A binder for this site on an HTH LytTR-type domain-containing protein from the Bacteroidota/Chlorobiota group faces a mixed surface, where β-strands and loops place aromatic and aliphatic side chains beside polar and charged ones. Covering it means displacing water from groups with very different chemical needs.

The target sequence is: MNEPTRLSLHDKVLFEDGSHCCLVALREVRYFETFGNYSKTFFPEGSLLIHRSLNYLESRLPSDHFFRANRQFIVNFSHIQNVHLLKDSTYSIVMSCGKQINISRRRSAAFRELLCL

The starting binder is a 121-residue nanobody (VHH): QVQLQESGGGLVQAGGSLRLSCAASRSTYSLVFMNWYRQPPGMQRELVATIDESGSTFYADSVKGRFTISRDRARNTVYLQMNSLKPEDTGVYYCNAIVGPIGSPFARDYWGQGTQVTVSS

A model of the two together, with the target as the first chain:
């Protein structure tokens, strides 16, 4: 097996943290945030560190539900609560948990296409 | 419950140095990471440096070679030595600790109240 299969939104993903394991459904994940050589996964019950980069996660996550917002964040589109268009034609979003995330200039055109569909 | 108290912030001219300290209260949990974040004016908070239980460190590219994170395990204190400061280093600096719950995979974040660092040109 040379290339990992993309995950489905309905898949449960096993997260490990040394001697601990957690099984989390991808549909429950609000967003991922970079943290050094790790990524933090945020869901209603809390957060969990994964020893994987956002670049790696972007290649595995279902691209029709998860969007790379900028260098620091991947967001679950289904959990975006508010979208604000800014003067510089970029966006600021508020996630259902209240987290505010900016869509980078580079990503804003792709984001706008998702909003218009 | 972990309480974090930052100190050492202030006003400094460009090229100068500051040393931030963050003391953690007594902890009933293992401290997996102790970290520094900063929030520049009008921008999102960003990770500056991390130190894990093994002493391994990570630095944001913008601070590599100028900032050094260190940890005093006996005092549950983390330090950030900031040298060659630039105006773009201005912001509120936050101490953050990540504690792994015993018997659970969910980590908990604890945050200090922040300390202002202002670098004048």
């Amino acid at each position: 097996m040379n290339e990992p299969t993309r995950l489905s939104l309905h898949d449960k993903v096993l997260f490990e943290d040394g001697s601990h394991c957690c099984l989390v459904a991808l549909r429950e994940v609000r967003y991922f945030e970079t943290f050094g050589n790790y990524s933090k996964t945020f869901f209603p019950e809390g957060s969990l560190l994964i020893h994987r980069s956002l670049n790696y996660l972007e290649s595995r996550l279902p691209s029709d539900h998860f969007f790379r917002a900028n260098r620091q964040f991947i967001v679950n589109f289904s959990h975006i609560q508010n979208v604000h268009l800014l003067k510089d034609s970029t966006y600021s979003i508020v996630m259902s948990c209240g987290k505010q995330i900016n869509i980078s200039r580079r990503r804003s055109a792709a984001f706008r296409e998702l909003l218009c569909l | 419950q972990v309480q974090l108290q930052e100190s050492g912030g202030g006003l400094v001219q460009a090229g100068g140095s500051l040393r931030l300290s963050c003391a953690a209260s007594r902890s009933t949990y293992s401290l997996v990471f102790m970290n520094w974040y900063r929030q520049p004016p009008g921008m999102q908070r960003e990770l500056v440096a991390t130190i894990d239980e093994s002493g391994s460190t990570f630095y944001a590219d913008s601070v590599k070679g100028r900032f050094t994170i260190s940890r005093d395990r006996a005092r549950n204190t983390v330090y950030l030595q900031m040298n060659s400061l630039k105006p773009e280093d201005t912001g509120v600096y936050y101490c953050n600790a990540i504690v792994g719950p015993i018997g659970s995979p969910f980590a908990r974040d604890y945050w200090g109240q922040g300390t202002q660092v202002t670098v004048s040109s």

All structures are generated by a model, and all outcomes are predicted by scoring those structures rather than measured. Numbering is sequential along each chain and follows no antibody scheme.

In the starting complex, binder residues Phe33, Asn35, Tyr37, Leu47, Thr50 and Ile98 gather around target Phe35. Binder Asp109 pairs with target Lys40, and binder Gln44, in the framework, hydrogen-bonds to the target backbone at Gln100 and Asn102. Each variant is made from, and compared with, the best design so far, called the parent sequence.

The CDR1 substitution F33L scores below the parent sequence. Binder Phe33 rests against target Phe35, Tyr38 and Leu49, whereas the leucine variant has no reliable placement. Leucine is still hydrophobic, so the loss may reflect its smaller size or its lack of a flat ring.

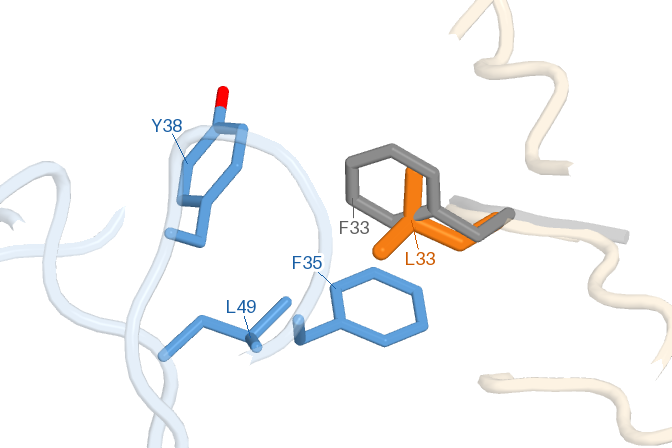
F33L laid onto the parent pose, with the old side chain in gray, the new one in orange, and target Phe35, Tyr38 and Leu49 in blue. Dashes in these pictures mark polar contacts in a single prediction; the description keeps to bonds found in a majority of the models.

F33Y is far less likely to bind, by the model, and yields no trustworthy pose. Tyrosine keeps the ring but adds a hydroxyl, which may lack room or a hydrogen-bond partner among target Phe35, Tyr38 and Leu49. The binder keeps Phe33.

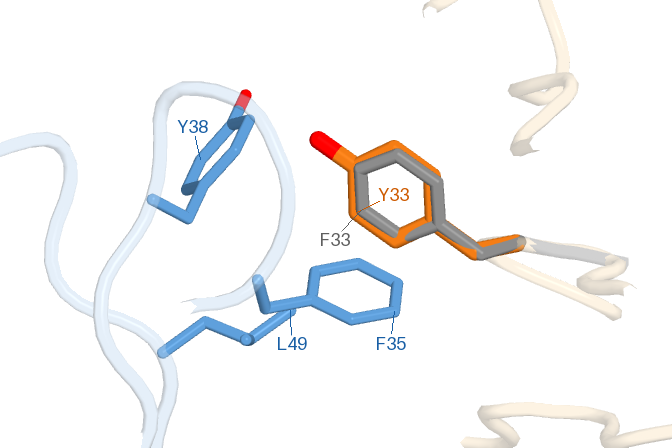
F33Y laid onto the parent pose, beside target Phe35, Tyr38 and Leu49.

With D109N, in CDR3, predicted affinity is much lower. Binder Asp109 forms a salt bridge with target Lys40, and with asparagine the model cannot settle on a complex. The two side chains are nearly the same size, which points to the lost negative charge as the cause.

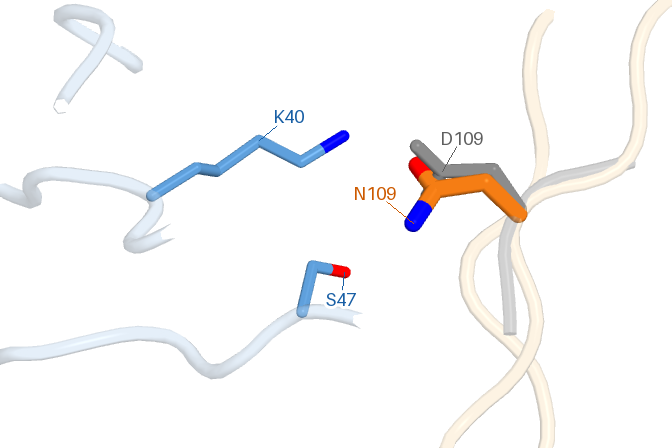
D109N overlaid on the parent pose, with target Lys40 and Ser47.

N35F, in CDR1, is predicted to destabilize the complex strongly. The small binder Asn35 lies against target Phe35, and the variant's binding mode is uncertain. Other binder residues already surround that target ring, so an added phenyl group probably crowds the space it occupies.

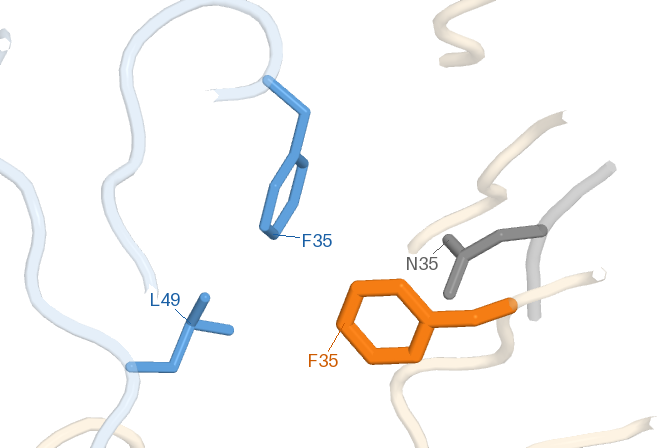
N35F with target Phe35 and Leu49.

The CDR3 variant F106I scores above the parent sequence. Binder Phe106 only grazes target Ser47, but isoleucine packs against target Cys22, Phe43, Glu45 and Leu48, suggesting that a compact, branched side chain fits where the ring does not. Elsewhere, binder Phe58 reaches target Asn37, binder Ile98 meets target Lys40, and the backbone of binder Ala107 hydrogen-bonds to target Ser47, while binder Gln44 loses its bond to target Gln100. F106I is carried forward.

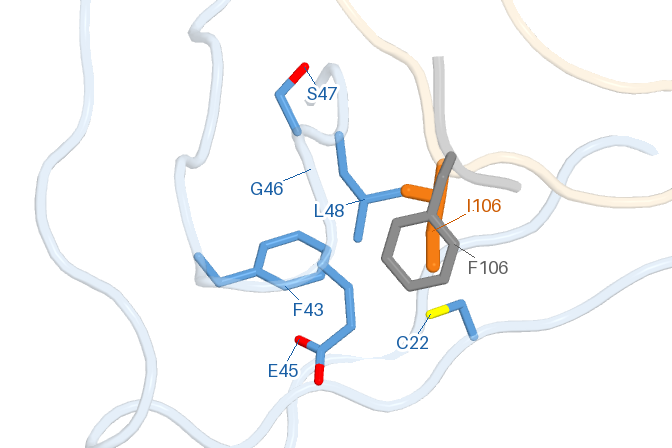
F106I among target Cys22, Phe43, Glu45, Ser47 and Leu48.

In CDR2, F58L scores far below the new parent sequence. Binder Phe58 covers the target loop at Gly36 and Asn37, and no dependable pose emerges with leucine. Glycine leaves the backbone exposed, offering a surface that plausibly suits a flat ring better than a branched chain.

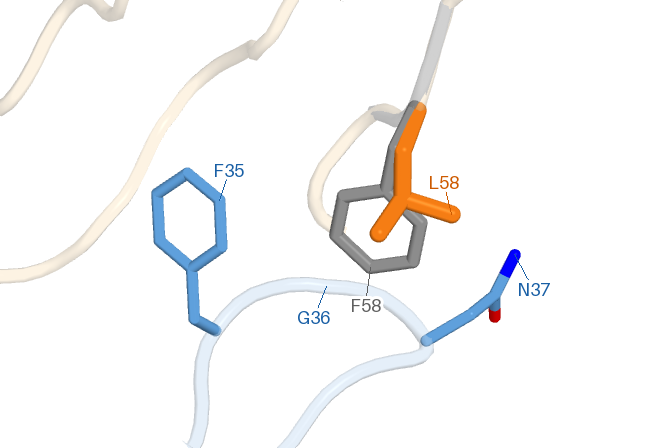
F58L laid onto the parent pose, near target Phe35, Gly36 and Asn37.

Predicted affinity is far lower for the CDR3 substitution P105W. Binder Pro105, initially against target Cys22, now touches target Asp17, His20 and Leu48 in the parent sequence. The variant cannot be placed with confidence, perhaps because the large, rigid indole does not fit among them.

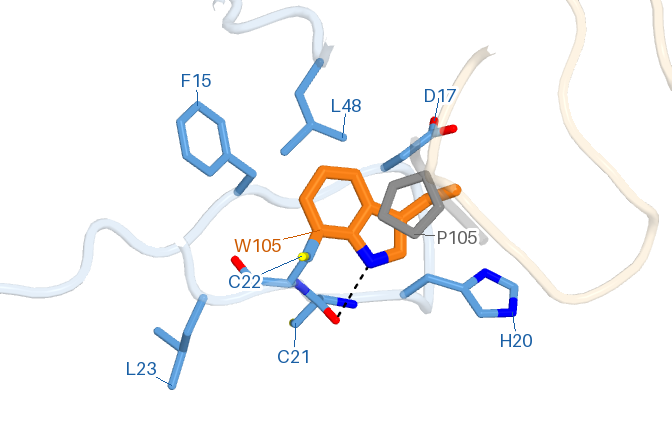
P105W with nearby target residues, including Asp17, His20, Cys22 and Leu48.

By the model, F58R is much less likely to bind. The parent's packing against target Gly36 and Asn37 gives way to a poorly defined complex. Arginine has a planar tip, but it is flexible and charged, and neither of those residues offers a countercharge.

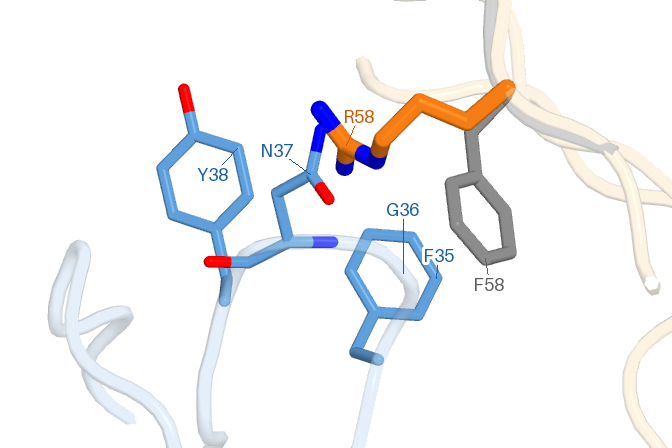
F58R overlaid on the parent pose, with target Phe35, Gly36, Asn37 and Tyr38.

F58D is predicted to destabilize the complex greatly, and its pose is unresolved. Aspartate is probably too short and too strongly hydrated to cover target Gly36 and Asn37. Since both charges and a nonpolar leucine fare badly, loss of the aromatic ring is the simplest shared explanation.

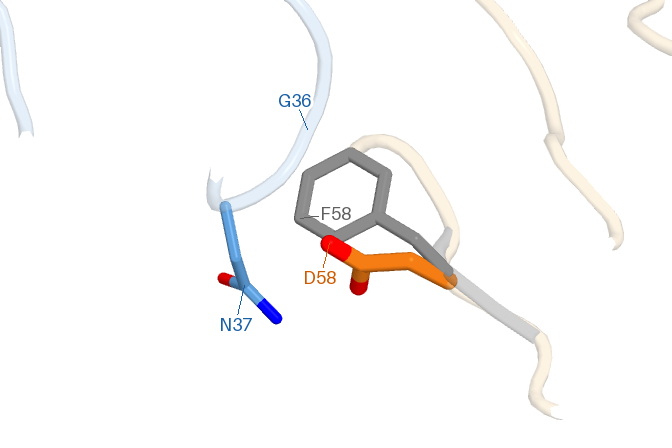
F58D laid onto the parent pose, beside target Gly36 and Asn37.

With I98M, in CDR3, predicted affinity is much higher. In the parent sequence Ile98 contacts target Phe35 and Lys40; methionine keeps both and also reaches target Leu49. Its longer, unbranched chain may follow this strand surface more closely. Binder Gln44 also gains packing against target Phe73 and hydrogen bonds to the backbone of target Gln100 and Asn102, so the benefit may extend beyond the substituted site. I98M joins the parent sequence.

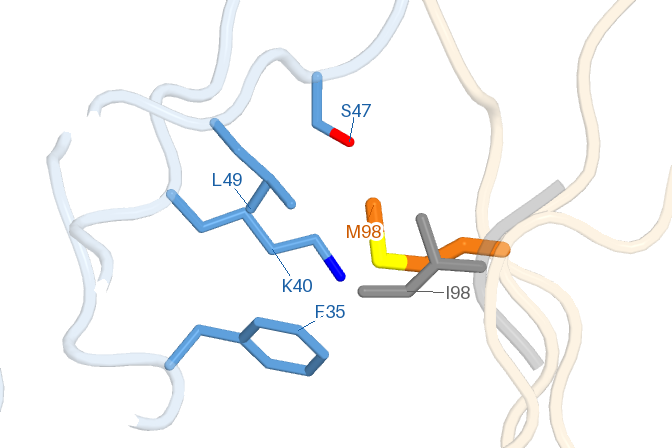
I98M with target Phe35, Lys40, Ser47 and Leu49.

G103H, in CDR3, scores about level with the parent sequence. Glycine and histidine alike only brush target His20, so the added ring seems to contribute little. A new backbone hydrogen bond from binder Ile102 to that same target residue brings no net gain, and Gly103 is retained.

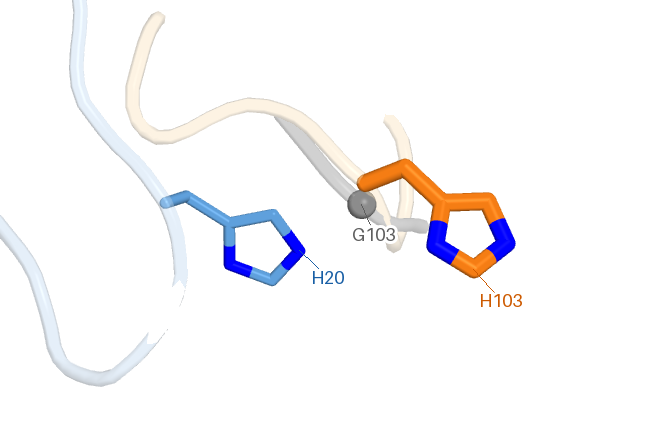
G103H next to target His20.

The D109K variant scores far below the parent sequence. It replaces the acidic partner of target Lys40 with another lysine, and no reliable complex results. The salt bridge cannot form, and repulsion between like charges may add to the cost.

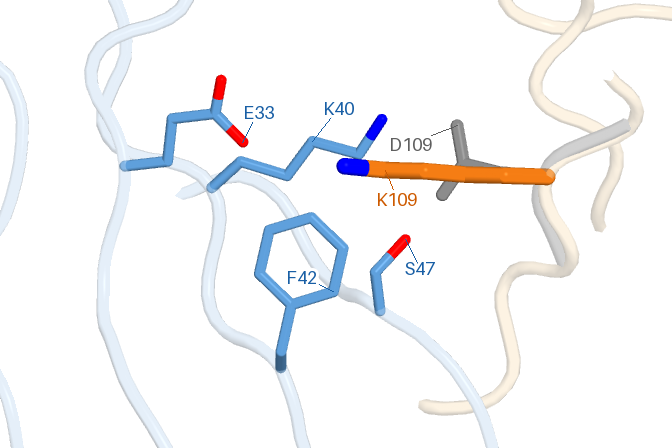
D109K laid onto the parent pose, with target Glu33, Lys40, Phe42 and Ser47.

I106L is less likely to bind, by the model. Both isomers touch target Phe43, Gly46 and Leu48, but leucine trades target Cys22 for target Glu45. Together with the phenylalanine result, this suggests that shape matters here beyond hydrophobicity, possibly through the contact with target Cys22. Ile106 stays in the binder.

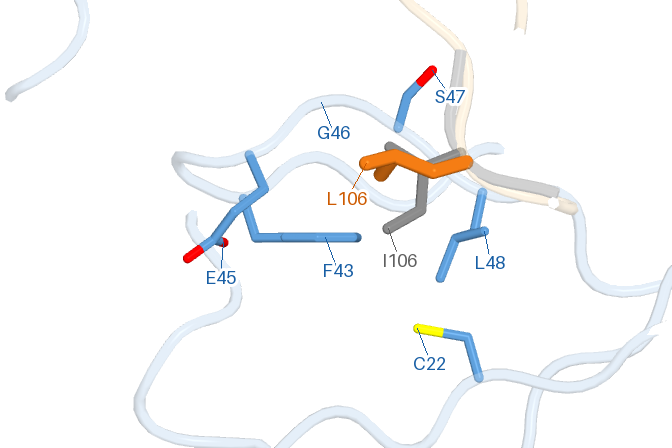
I106L among target Cys22, Phe43, Glu45, Gly46 and Leu48.

At the base of CDR3, N96H gives a much lower predicted affinity. Binder Asn96 has only marginal contact with target Lys40, and histidine only skims that residue and target Phe35. The clearer changes lie farther away: binder Gln44 loses its packing against target Phe73 and its hydrogen bond to target Asn102, and binder Arg45 loses a backbone hydrogen bond to target Gln72. Although binder Pro105 gains target Cys22, the bulkier residue may shift the nanobody enough to loosen its framework contacts.

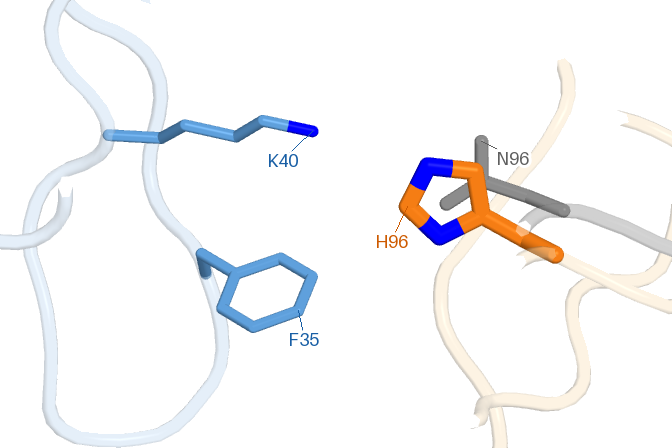
N96H with target Phe35 and Lys40.

F58Y leaves predicted affinity essentially unchanged. Tyrosine still lies against target Gly36, though no longer against target Asn37. This tolerance supports the idea that binder position 58 needs an aromatic ring, with the hydroxyl adding no evident benefit. The parent sequence keeps phenylalanine.

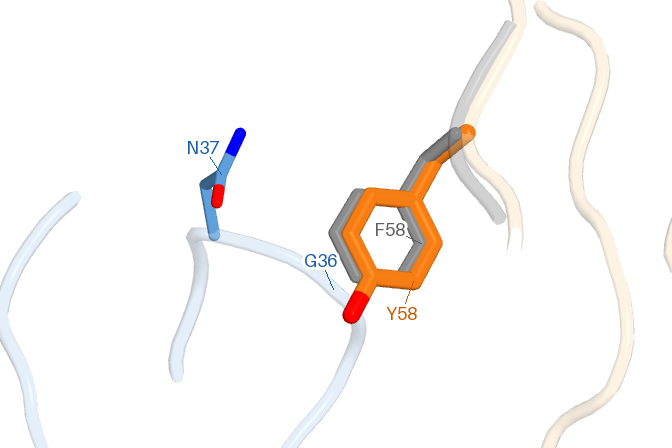
F58Y beside target Gly36 and Asn37.

D109R is predicted to destabilize the complex severely. Arginine cannot replace the salt bridge to target Lys40, and the model finds no convincing arrangement. As with asparagine and lysine, the missing negative charge is the likely reason.

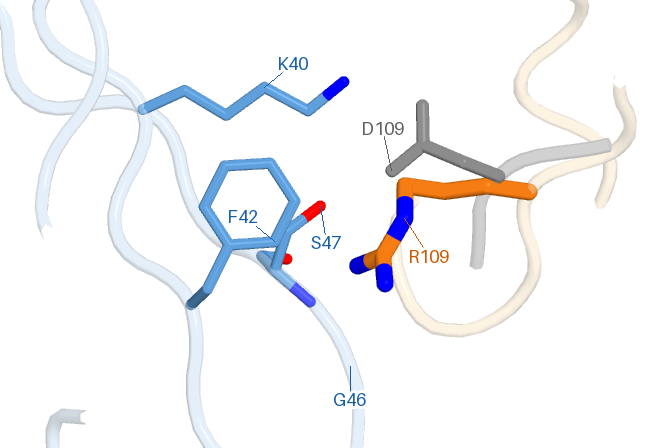
D109R overlaid on the parent pose, with target Lys40, Phe42, Gly46 and Ser47.

The CDR3 substitution A107Y is predicted to stabilize the complex. Binder Ala107 holds target Ser47 through backbone hydrogen bonding. Tyrosine preserves the bond between the two main chains and adds packing against target Leu49, which probably accounts for the gain by burying more nonpolar surface. A107Y is carried forward.

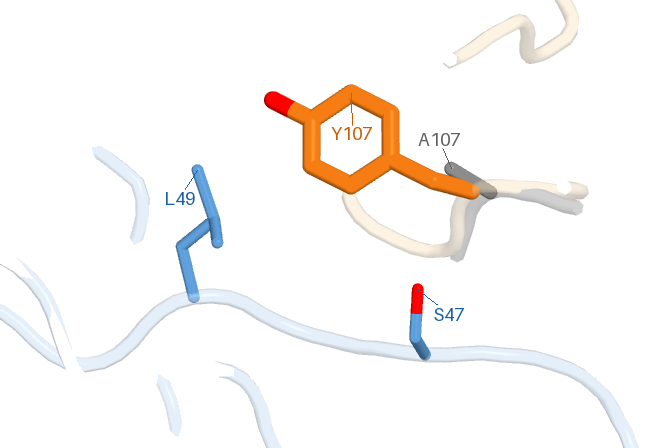
A107Y with target Ser47 and Leu49.

By the model, P105M is about as likely to bind as the parent sequence. Methionine keeps proline's contacts with target Asp17, His20 and Leu48 and extends to target Phe15, Glu16 and Cys21. Binder Arg108 gains a hydrogen bond to the backbone of target Glu45, while binder Ile106 loses target Leu48. That loss, or greater loop flexibility without proline, may offset the wider contact. The substitution is not kept.

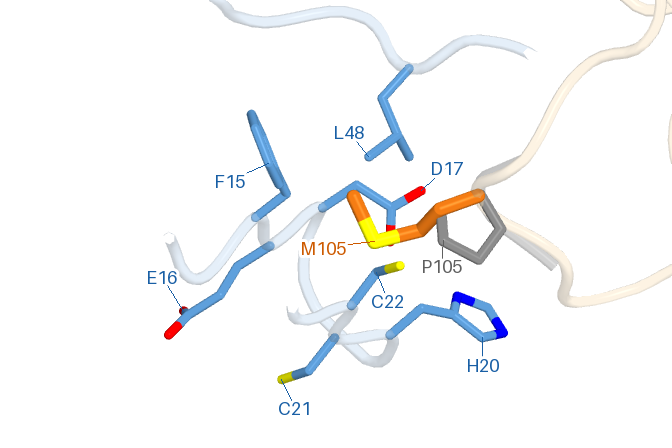
P105M among target Phe15, Glu16, Asp17, His20, Cys21 and Leu48.

S30I, in CDR1, scores on a par with the parent sequence. Neither serine nor isoleucine makes a persistent contact with the target, consistent with a position outside the interface. The binder retains Ser30.

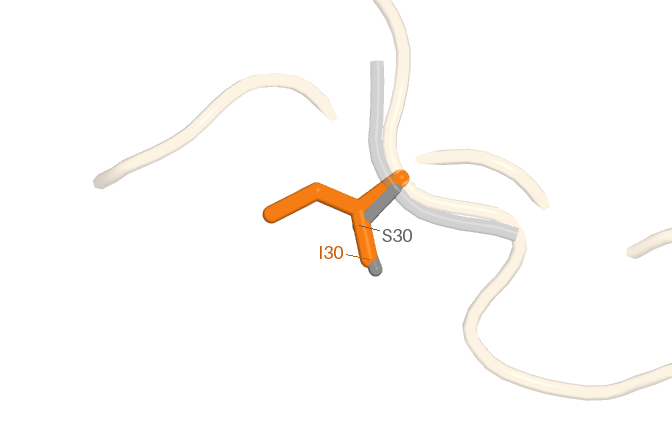
S30I, with no target residue close enough to be drawn.

The best design overall combines F106I, I98M and A107Y. It scores far above the starting nanobody, and its interface is predicted with confidence.

Its sequence is: QVQLQESGGGLVQAGGSLRLSCAASRSTYSLVFMNWYRQPPGMQRELVATIDESGSTFYADSVKGRFTISRDRARNTVYLQMNSLKPEDTGVYYCNAMVGPIGSPIYRDYWGQGTQVTVSS

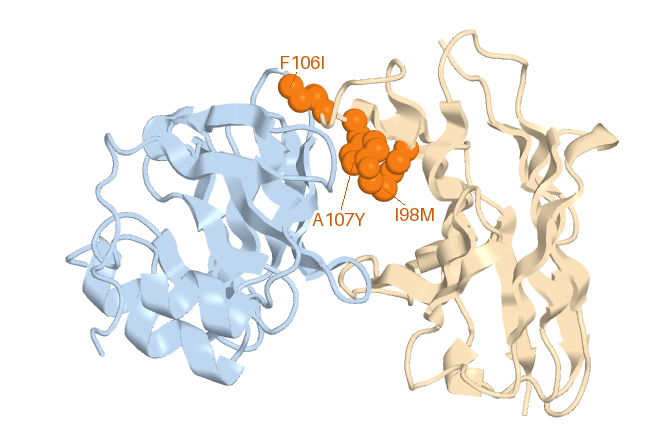
The whole final complex, with the target in pale blue, the binder in pale orange and the side chains that differ from the start as orange spheres.

The predictions favor a binder that surrounds target Phe35 without crowding it and covers the neighboring target Leu49. On the binder, this means phenylalanine at position 33, the small Asn35, and a long, flexible methionine at 98, with Leu47 and Thr50 completing the packing. Tyrosine at binder position 107 adds cover for target Leu49 while its backbone pairs with target Ser47. Around this core, the model prefers a negative charge at binder position 109 opposite target Lys40, an aromatic ring at 58 over target Gly36, and the β-branched isoleucine at 106 against target Cys22, Phe43 and Leu48. Binder Gln44 and Arg45 supply framework hydrogen bonds that appear worth preserving, although no variant tests them directly.

The predictions disfavor neutralizing or reversing the charge at binder position 109, removing the ring at 58, leucine or tyrosine at 33, leucine or phenylalanine at 106, and bulky rings at 35, 96 or 105. The substitutions tried at the peripheral binder positions 30 and 103 make little difference, as does the wider reach of methionine at 105. The predicted gains come from side chains that fit the target's nonpolar patches more closely while the salt bridge and the aromatic contacts remain in place.